The target is a winged helix-turn-helix transcriptional regulator from Halovulum dunhuangense, possibly one domain of the full protein.

Target sequence: MANSDLPATVSPSPIEGPTLHLENWTIDLNERVVFDTGKNVVHLTPSEFDLLKYFLRNAGRVVSRAEIVAAIRDGRSVADLRIVDGLVVRLRRKLVRPDGTPIPIRSVRGSGYVLTMKGFR

Starting binder, two helices in 66 residues: MEGWSEEEKRLYREFLRLSGEMDKVFDELDNRPGLSDEERYELAKRVQELLEQMYAVRDKFKRAQQ

Predicted complex (target, then binder):
């Protein structure tokens, strides 16, 4: 890496905040913020971030629409589970890998969705 | 786990164990009151470590199925 100019204000190393790295994204679980490869903020709504967090918590496991609603609606009743489909569409639109493909959240017909990553396919 | 080799069974059980640990870490992040910034940092670091281990186990499982 030729970059020798990273100022202390950009990265709080050695004690970074509660961040994790997933593919090209850096996720700050405490501030609820996602950064892309260029260190730009990816703006997620609260529900979109909760959905991302739920997929991370259950990485590699198929989760149903009902499970997702229960997790992100904080126990509120929802008449139409298809709101999950819209949230997944929006999350995939906002989290795009450098090769132009979205975050690998895959639909599993009749079952729900799964976050698949390299090695989880 | 019918029809699986002993290696496949072992890898699946390890994946389930790691998944349970992940669930506990997120429970702490979400529900434990009074977490300091350092404690939050350590929990986030643990999430990263678990993701890496789960990916590695799943990759080995896929190879064992070949």
């Amino acid at each position: 890496m030729a970059n020798s100019d990273l100022p202390a204000t950009v990265s709080p190393s050695p004690i970074e905040g509660p961040t994790l790295h997933l593919e090209n994204w850096t996720i700050d679980l405490n501030e609820r913020v996602v950064f892309d490869t260029g260190k730009n903020v990816v703006h997620l709504t609260p529900s979109e971030f909760d959905l991302l967090k739920y997929f991370l918590r259950n990485a590699g496991r198929v989760v149903s629409r009902a499970e997702i609603v229960a997790a992100i609606r904080d126990g509120r009743s929802v008449a139409d589970l298809r709101i999950v489909d819209g949230l997944v569409v929006r999350l995939r639109r906002k989290l795009v890998r450098p090769d132009g493909t979205p975050i690998p959240i895959r639909s599993v017909r009749g079952s729900g969705y799964v976050l698949t990553m390299k090695g989880f396919r | 786990m019918e029809g699986w080799s002993e290696e496949e069974k072992r890898l699946y059980r390890e994946f389930l164990r790691l998944s349970g640990e992940m669930d506990k870490v997120f429970d702490e992040l979400d529900n434990r009151p009074g977490l300091s910034d350092e404690e939050r940092y350590e929990l986030a670091k643990r999430v990263q470590e678990l993701l890496e281990q789960m990916y590695a186990v799943r990759d080995k499982f896929k190879r064992a199925q070949q």

Structures and binding outcomes alike were estimated by computer, and none of them has been measured.

The starting design served as the first reference. The first mutant put glutamine in place of Asp30, a residue on the binder's first helix that formed salt bridges with the target's Lys53 and Arg57. It ranked far worse, and the reference stayed as it was. The model gave no reliable placement for Gln30, so its contacts are unknown. The likely reason is charge: glutamine is similar in size but neutral, and cannot form a salt bridge with two basic residues.

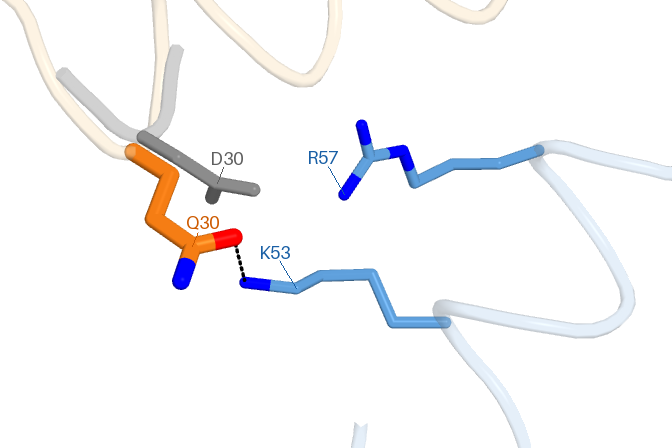
Glutamine in place of Asp30, near target Lys53 and Arg57; the old side chain is gray, the new one orange and the target's residues blue. Dashes in these pictures mark polar contacts in a single prediction; some don't hold up in repeat predictions, and the text doesn't count them.

The second mutant carried asparagine in place of Ala44. This small residue on the binder's second helix packed against the target's Pro18 and Thr19. The mutant ranked worse and was set aside. Again the predicted pose was too uncertain to read contacts from. Asparagine is polar, and probably suited the surface of Pro18 less well than a small nonpolar side chain.

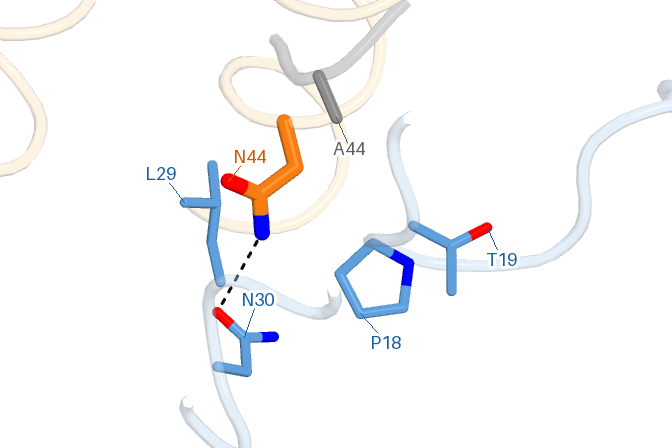
Asparagine in place of Ala44, with target Pro18, Thr19, Leu29 and Asn30.

Next came methionine in place of Phe15, on the first helix, where the ring made only light contact with the target's Ala59 and Gly60. The mutant ranked level with the reference, which was kept. Met15 touched Gly60 and Arg61 just as lightly. Elsewhere, the binder's Leu51 gained packing on the target's Leu20, while the backbone of the binder's Asp23 lost its hydrogen bond to Arg57. One flexible nonpolar side chain had replaced another at a loosely held spot, which may be why little changed.

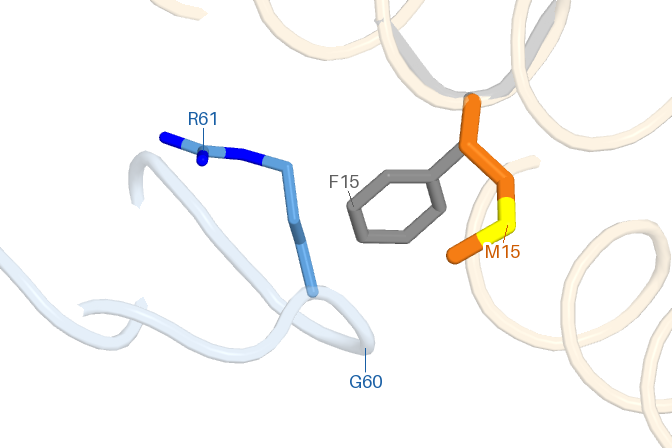
Methionine in place of Phe15, near target Gly60 and Arg61, with the old binder laid onto the new pose.

Two substitutions were then made together: glutamic acid in place of Asp27 and valine in place of Leu51. Asp27, on the first helix, formed a salt bridge with the target's Arg57; Leu51, on the second, lightly touched Leu20, Leu56 and Ala59. The pair ranked worse and was not carried forward. Neither new side chain was placed with confidence. Glutamic acid keeps the charge but is longer, and valine is smaller than leucine; either change could have hurt, and the pair cannot say which.

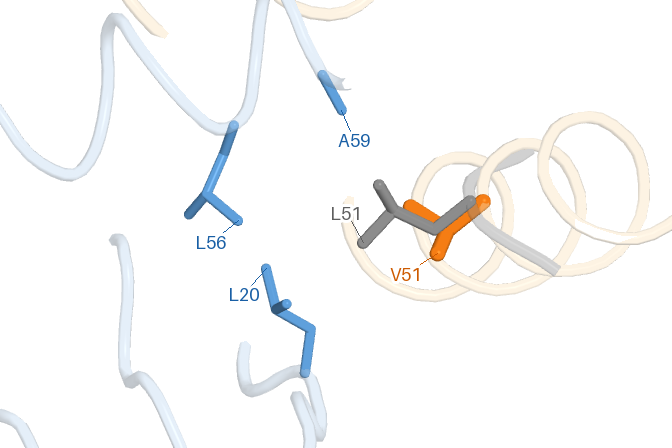
Valine in place of Leu51, near target Leu20, Leu56 and Ala59, with the mutant laid onto the earlier pose.

Another double mutant had valine in place of Phe15 and serine in place of Asp59. Phe15 still brushed the target's Ala59 and Gly60, while Asp59, far along the second helix, had no steady contact with the target. This mutant ranked worse, leaving the reference unchanged. With no dependable pose, the contacts offer no explanation. Valine's smaller nonpolar surface is one plausible cause, but the serine was not tested separately.

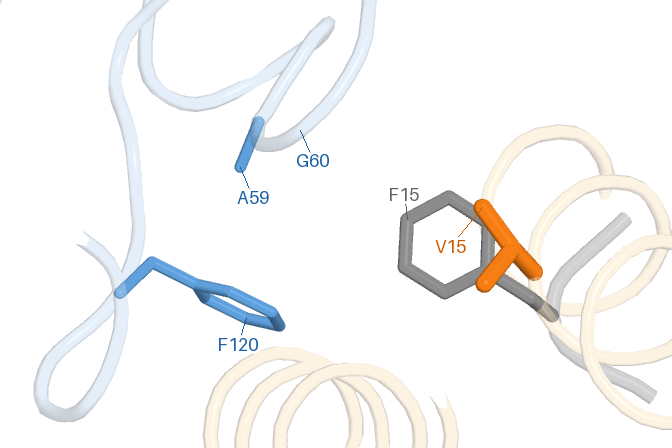
Valine in place of Phe15, near target Ala59, Gly60 and Phe120.

Asparagine in place of Met22 followed. Met22 sat on the first helix and packed against the target's Arg57. The mutant ranked better and became the new reference. The side chain of Asn22 was modelled making hydrogen bonds to the backbone of the target's Leu56 and Arg57. A polar amide probably suits exposed backbone groups better than methionine, which cannot pair with them in this way.

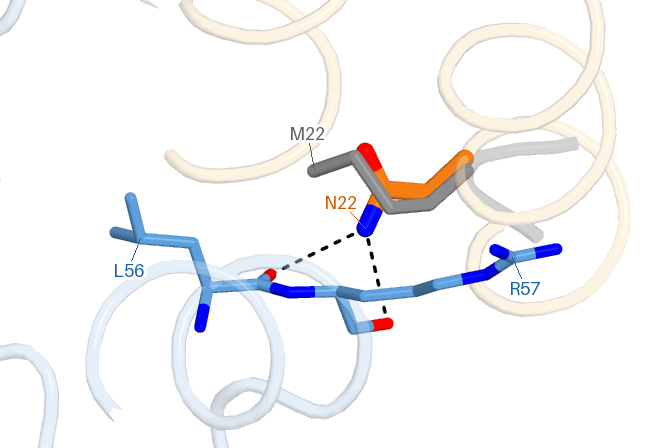
Asparagine in place of Met22, with target Leu56 and Arg57.

With Asn22 in place, glycine was substituted for Asp59, which still had no steady contact with the target. This ranked better too, and Gly59 entered the reference. Glycine made no steady contact either, so the interface does not explain the gain. Glycine often loosens a helix, which makes the result harder still to account for.

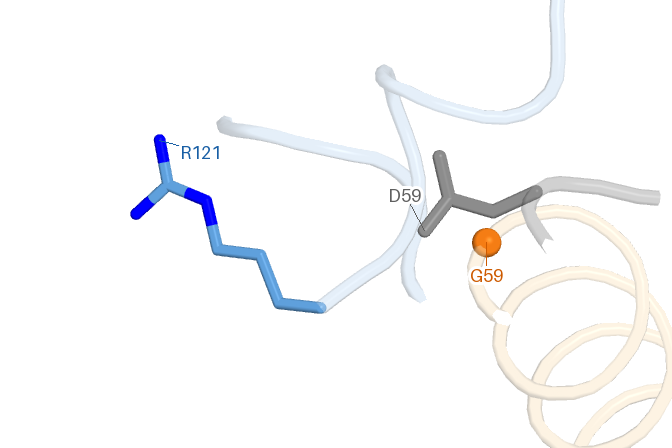
Glycine in place of Asp59, with target Arg121.

Methionine in place of Phe15 was then tried again, now on the improved reference, where the phenylalanine packed against the target's Gly60. This time the mutant ranked worse, and Phe15 was retained. Met15 only grazed Ala59, and the whole pose shifted. The binder's Leu51 picked up packing on Leu56, and Tyr55 gained packing on Ala59 and a hydrogen bond to the backbone of Leu115; in exchange, Tyr55 lost Lys118 and Arg58 lost Met117. Losing the aromatic ring's packing may have mattered more here than in the starting design, where that contact was weaker.

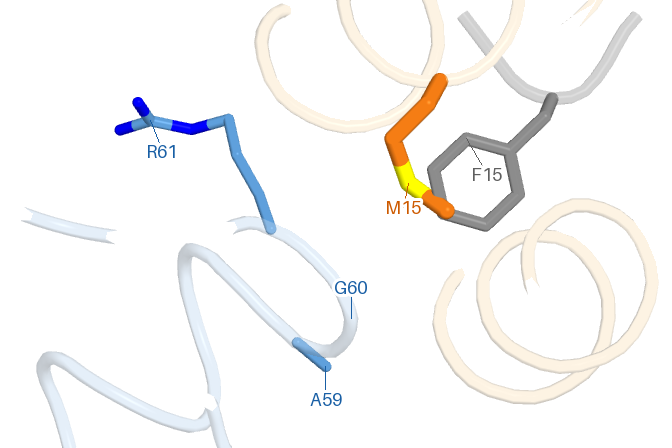
Methionine in place of Phe15 on the updated reference, with target Ala59, Gly60 and Arg61.

A double mutant placed methionine at Phe26 and isoleucine at Val47. Phe26, on the first helix, packed on the target's Lys53, Leu56 and Arg57, and Val47, on the second, packed on Leu20. The mutant ranked far worse and was dropped. Its pose was not reliable enough to show what either new side chain did. Methionine lacks the flat aromatic ring that had covered three target residues, a plausible source of the loss, though the added bulk of isoleucine may have contributed.

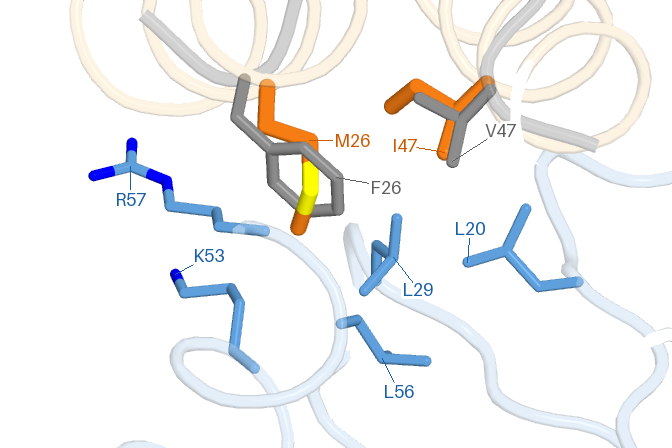
Methionine in place of Phe26 and isoleucine in place of Val47, with target Leu20, Leu29, Lys53, Leu56 and Arg57.

Glutamic acid in place of Asp37 was a change near the start of the second helix, at a residue with no steady hold on the target. The ranking was essentially unchanged, and the reference stood. Glu37 made no steady contact either. The charge was the same and nothing at the interface depended on it, which fits the flat result.

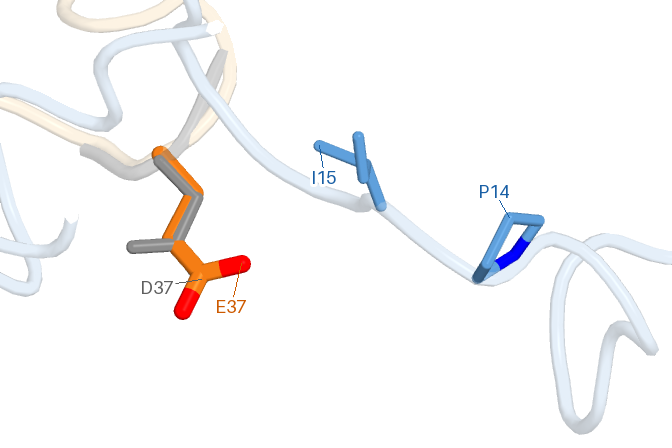
Glutamic acid in place of Asp37, with target Pro14 and Ile15.

The following mutant combined asparagine in place of Asp23 with arginine in place of Glu38. Asp23, on the first helix, held the target's Arg57 through a salt bridge and a hydrogen bond from its own backbone; Glu38, on the second, had no steady contact. The mutant ranked far worse and was rejected. Asn23 made a side-chain hydrogen bond to the backbone of Arg57, but the salt bridge was gone, and the binder's Arg58 no longer packed on Met117. The lost charge pairing is a likely factor, though the charge reversal at position 38 came with it and cannot be excluded.

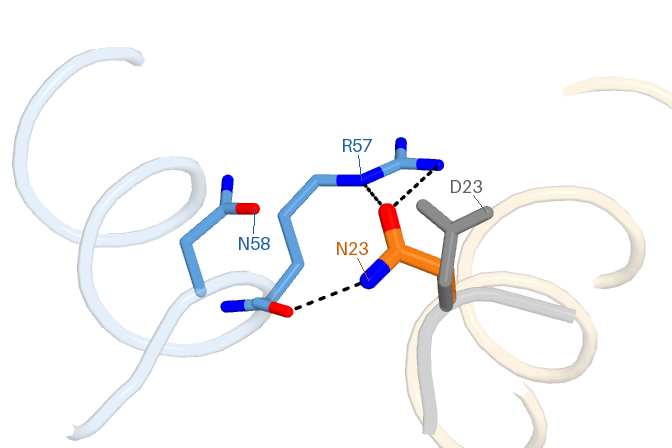
Asparagine in place of Asp23, with target Arg57 and Asn58.

Position 44 came up again, this time with valine in place of Ala44, which in this reference packed on the target's Pro18. The mutant ranked better, and Val44 was carried forward. Valine reached Pro18, Thr19 and Leu20, and the binder's Tyr41 gained packing on Pro18, although Arg40 gave up its own contact there. Modest extra nonpolar bulk probably filled this patch better than alanine had.

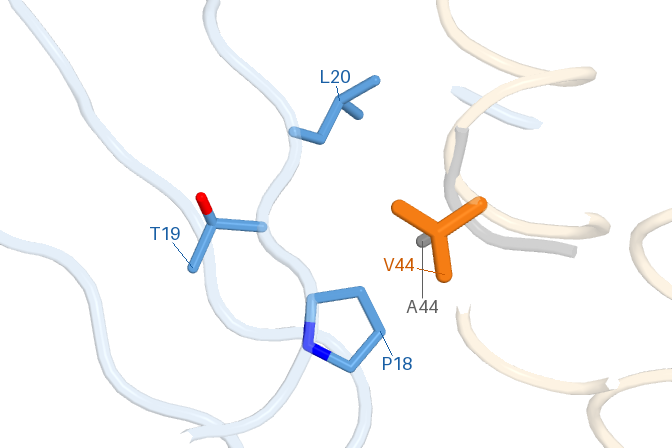
Valine in place of Ala44, with target Pro18, Thr19 and Leu20.

Isoleucine in place of Asp23 was paired with glutamine in place of Gly59. Asp23 again held Arg57 by salt bridge and backbone hydrogen bond, and Gly59 touched nothing steadily. The pair ranked better and became the reference. Ile23 packed on the target's Arg57 and Arg61, while Gln59 stayed clear of the target. The binder's Asp27 gained a salt bridge with Arg57, Phe15 gained packing on Met117, and Met54 on Ala59. Nonpolar packing, with Asp27 now pairing with Arg57, may have made up for the lost charge at 23, but the share owed to Gln59 is unknown.

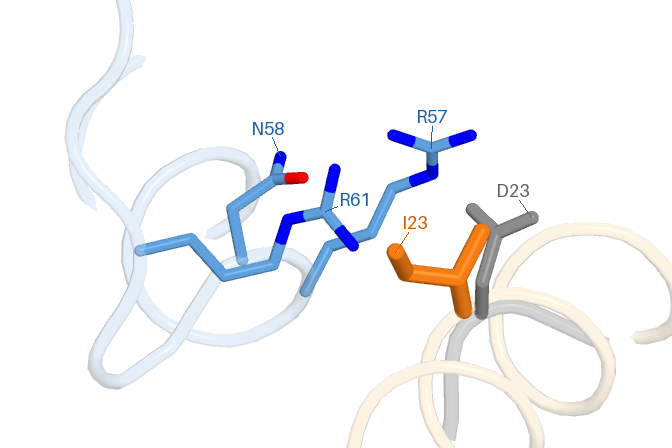
Isoleucine in place of Asp23, with target Arg57, Asn58 and Arg61.

Aspartic acid then replaced Asn22, whose side chain was hydrogen-bonded to the backbone of the target's Leu56 and Arg57. The mutant ranked far worse, so Asn22 stayed. Asp22 made only faint contact with Leu56, Arg57 and Asn58, and the hydrogen bonds disappeared. The neutral amide seems to suit this backbone better than a charged group of nearly the same size, even with Arg57 close by.

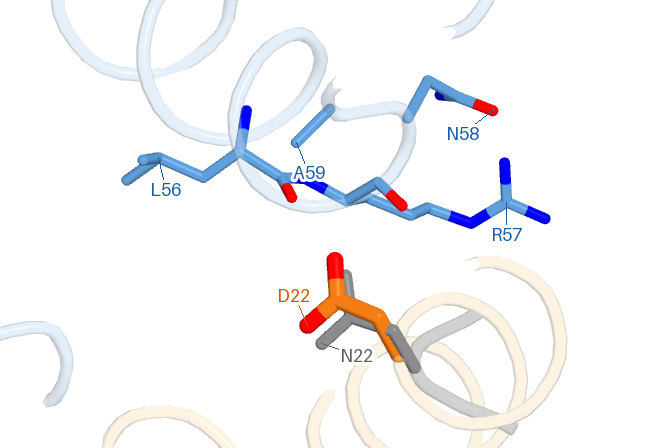
Aspartic acid in place of Asn22, with target Leu56, Arg57, Asn58 and Ala59.

Two substitutions followed together: asparagine in place of Phe15, which packed on the target's Gly60 and Met117, and tyrosine in place of Leu51, which packed on Phe120. The mutant ranked worse and was discarded. Asn15 now packed on Phe120, and Tyr51 gained Leu20, Leu56 and Met117, plus a hydrogen bond to the backbone of Leu56. The binder's Tyr55, however, lost Phe120. Removing the nonpolar ring at 15 is a reasonable suspect, but the two changes were not separated, and new contacts at 51 did not rescue the pair.

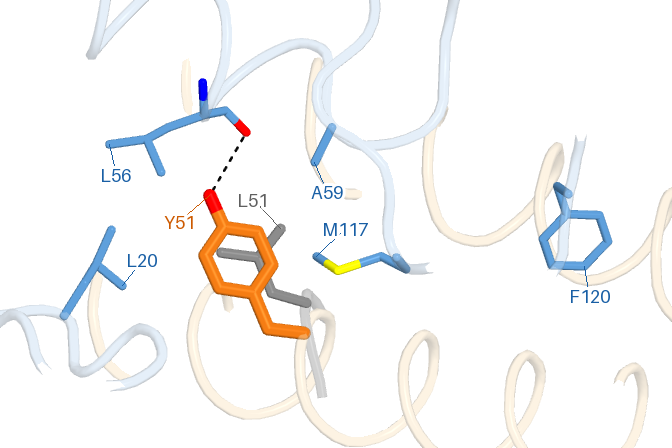
Tyrosine in place of Leu51, with target Leu20, Leu56, Ala59, Met117 and Phe120.

Asparagine was next placed at both Asp37 and Glu52 on the second helix. Asp37 had no steady contact, and Glu52 lightly touched the target's Arg121. The mutant came out about even with the reference, which was left unchanged. Asn37 remained free and Asn52 still brushed Arg121, while the binder's Met54 lost its packing on Ala59. Two negative charges were removed at little predicted cost, perhaps because neither was firmly engaged.

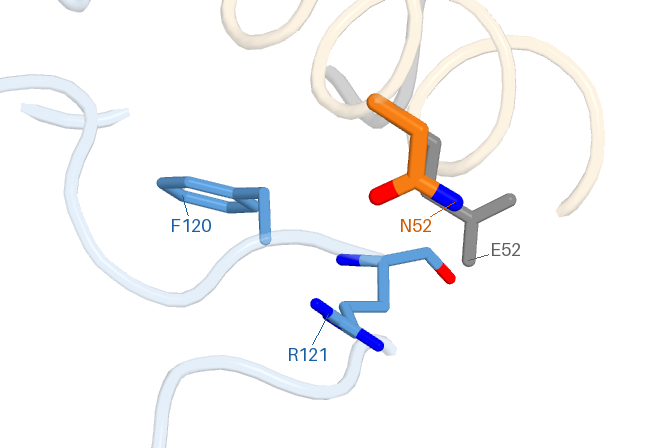
Asparagine in place of Glu52, with target Phe120 and Arg121.

Glutamic acid in place of Lys62 changed a residue near the end of the second helix that had no steady target contact. The mutant ranked better and became the reference. Glu62 made no steady contact either, so the interface does not explain the gain. Less long-range repulsion from basic target residues is possible, but unproven.

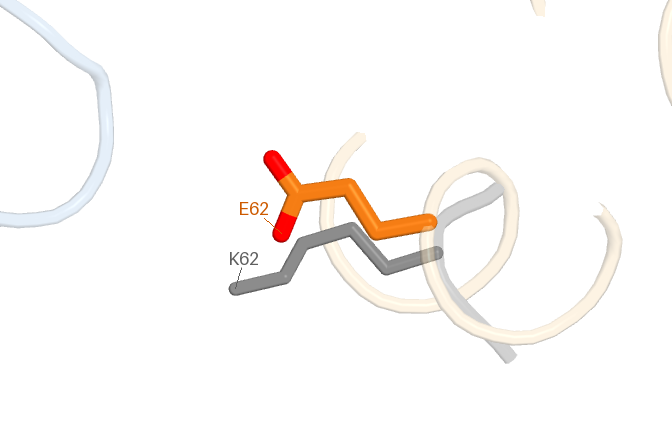
Glutamic acid in place of Lys62, with no target residue close enough to be drawn.

Tyrosine was then substituted for Val44, which packed on the target's Pro18, Thr19 and Leu20. The mutant ranked far worse, and Val44 was kept. Tyr44 packed on Pro18 and Leu29 and hydrogen-bonded to the backbone of Asn30, but lost Thr19 and Leu20, and the binder's Met54 lost Ala59 and Met117. The larger ring was probably too bulky for a patch that valine had filled.

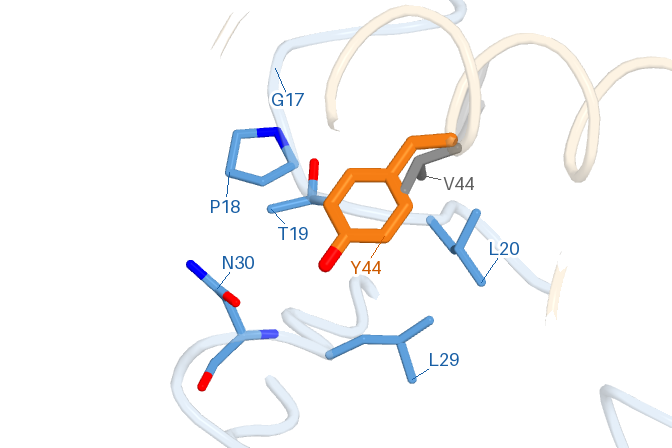
Tyrosine in place of Val44, with target Gly17, Pro18, Thr19, Leu20, Leu29 and Asn30.

The best design overall was therefore the one with Glu62, which also carried Asn22, Ile23, Val44 and Gln59. It ranked far better than the starting design, with a confidently predicted interface.

Best design: MEGWSEEEKRLYREFLRLSGENIKVFDELDNRPGLSDEERYELVKRVQELLEQMYAVRQKFERAQQ

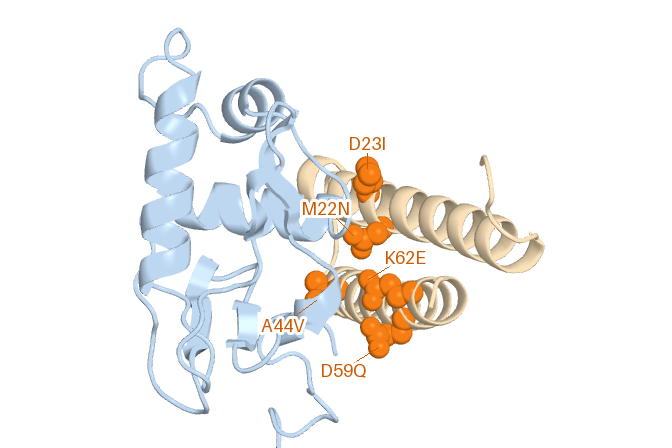
The whole complex, target pale blue and binder pale orange, with the side chains that differ from the starting design as orange spheres.

For this target, the predictions favor a first helix that meets the basic stretch around Lys53 and Arg57 with a mix of acid, amide and nonpolar groups. Asp30 should stay acidic, since its neutral counterpart ranked far worse. Asp27 is best left alone, though its one test was tied to a change at 51. Position 22 wants asparagine: methionine forgoes the hydrogen bonds to the target's backbone, and aspartic acid lost them. At 23, isoleucine was favored alongside Gln59, while asparagine fared badly alongside Arg38, so neither result belongs to that position alone.

Aromatic rings are favored at 26 and 15. The evidence at 26 comes from a double mutant; at 15, methionine was neutral in the starting design but worse later. On the second helix, position 44 wants a nonpolar side chain of middling size against Pro18, Thr19 and Leu20: valine beat alanine, asparagine ranked worse than alanine, and tyrosine fell far behind valine. Leu51 and Val47 are safest kept, as changes there ranked worse, though always in company.

Away from the contacts, positions 37 and 52 appear tolerant. Positions 59 and 62 gave predicted gains that the interface does not explain, so they merit testing but not a firm rule. The main things to avoid are losing the acid at 30, putting a charge at 22, and placing polar or oversized side chains at 44.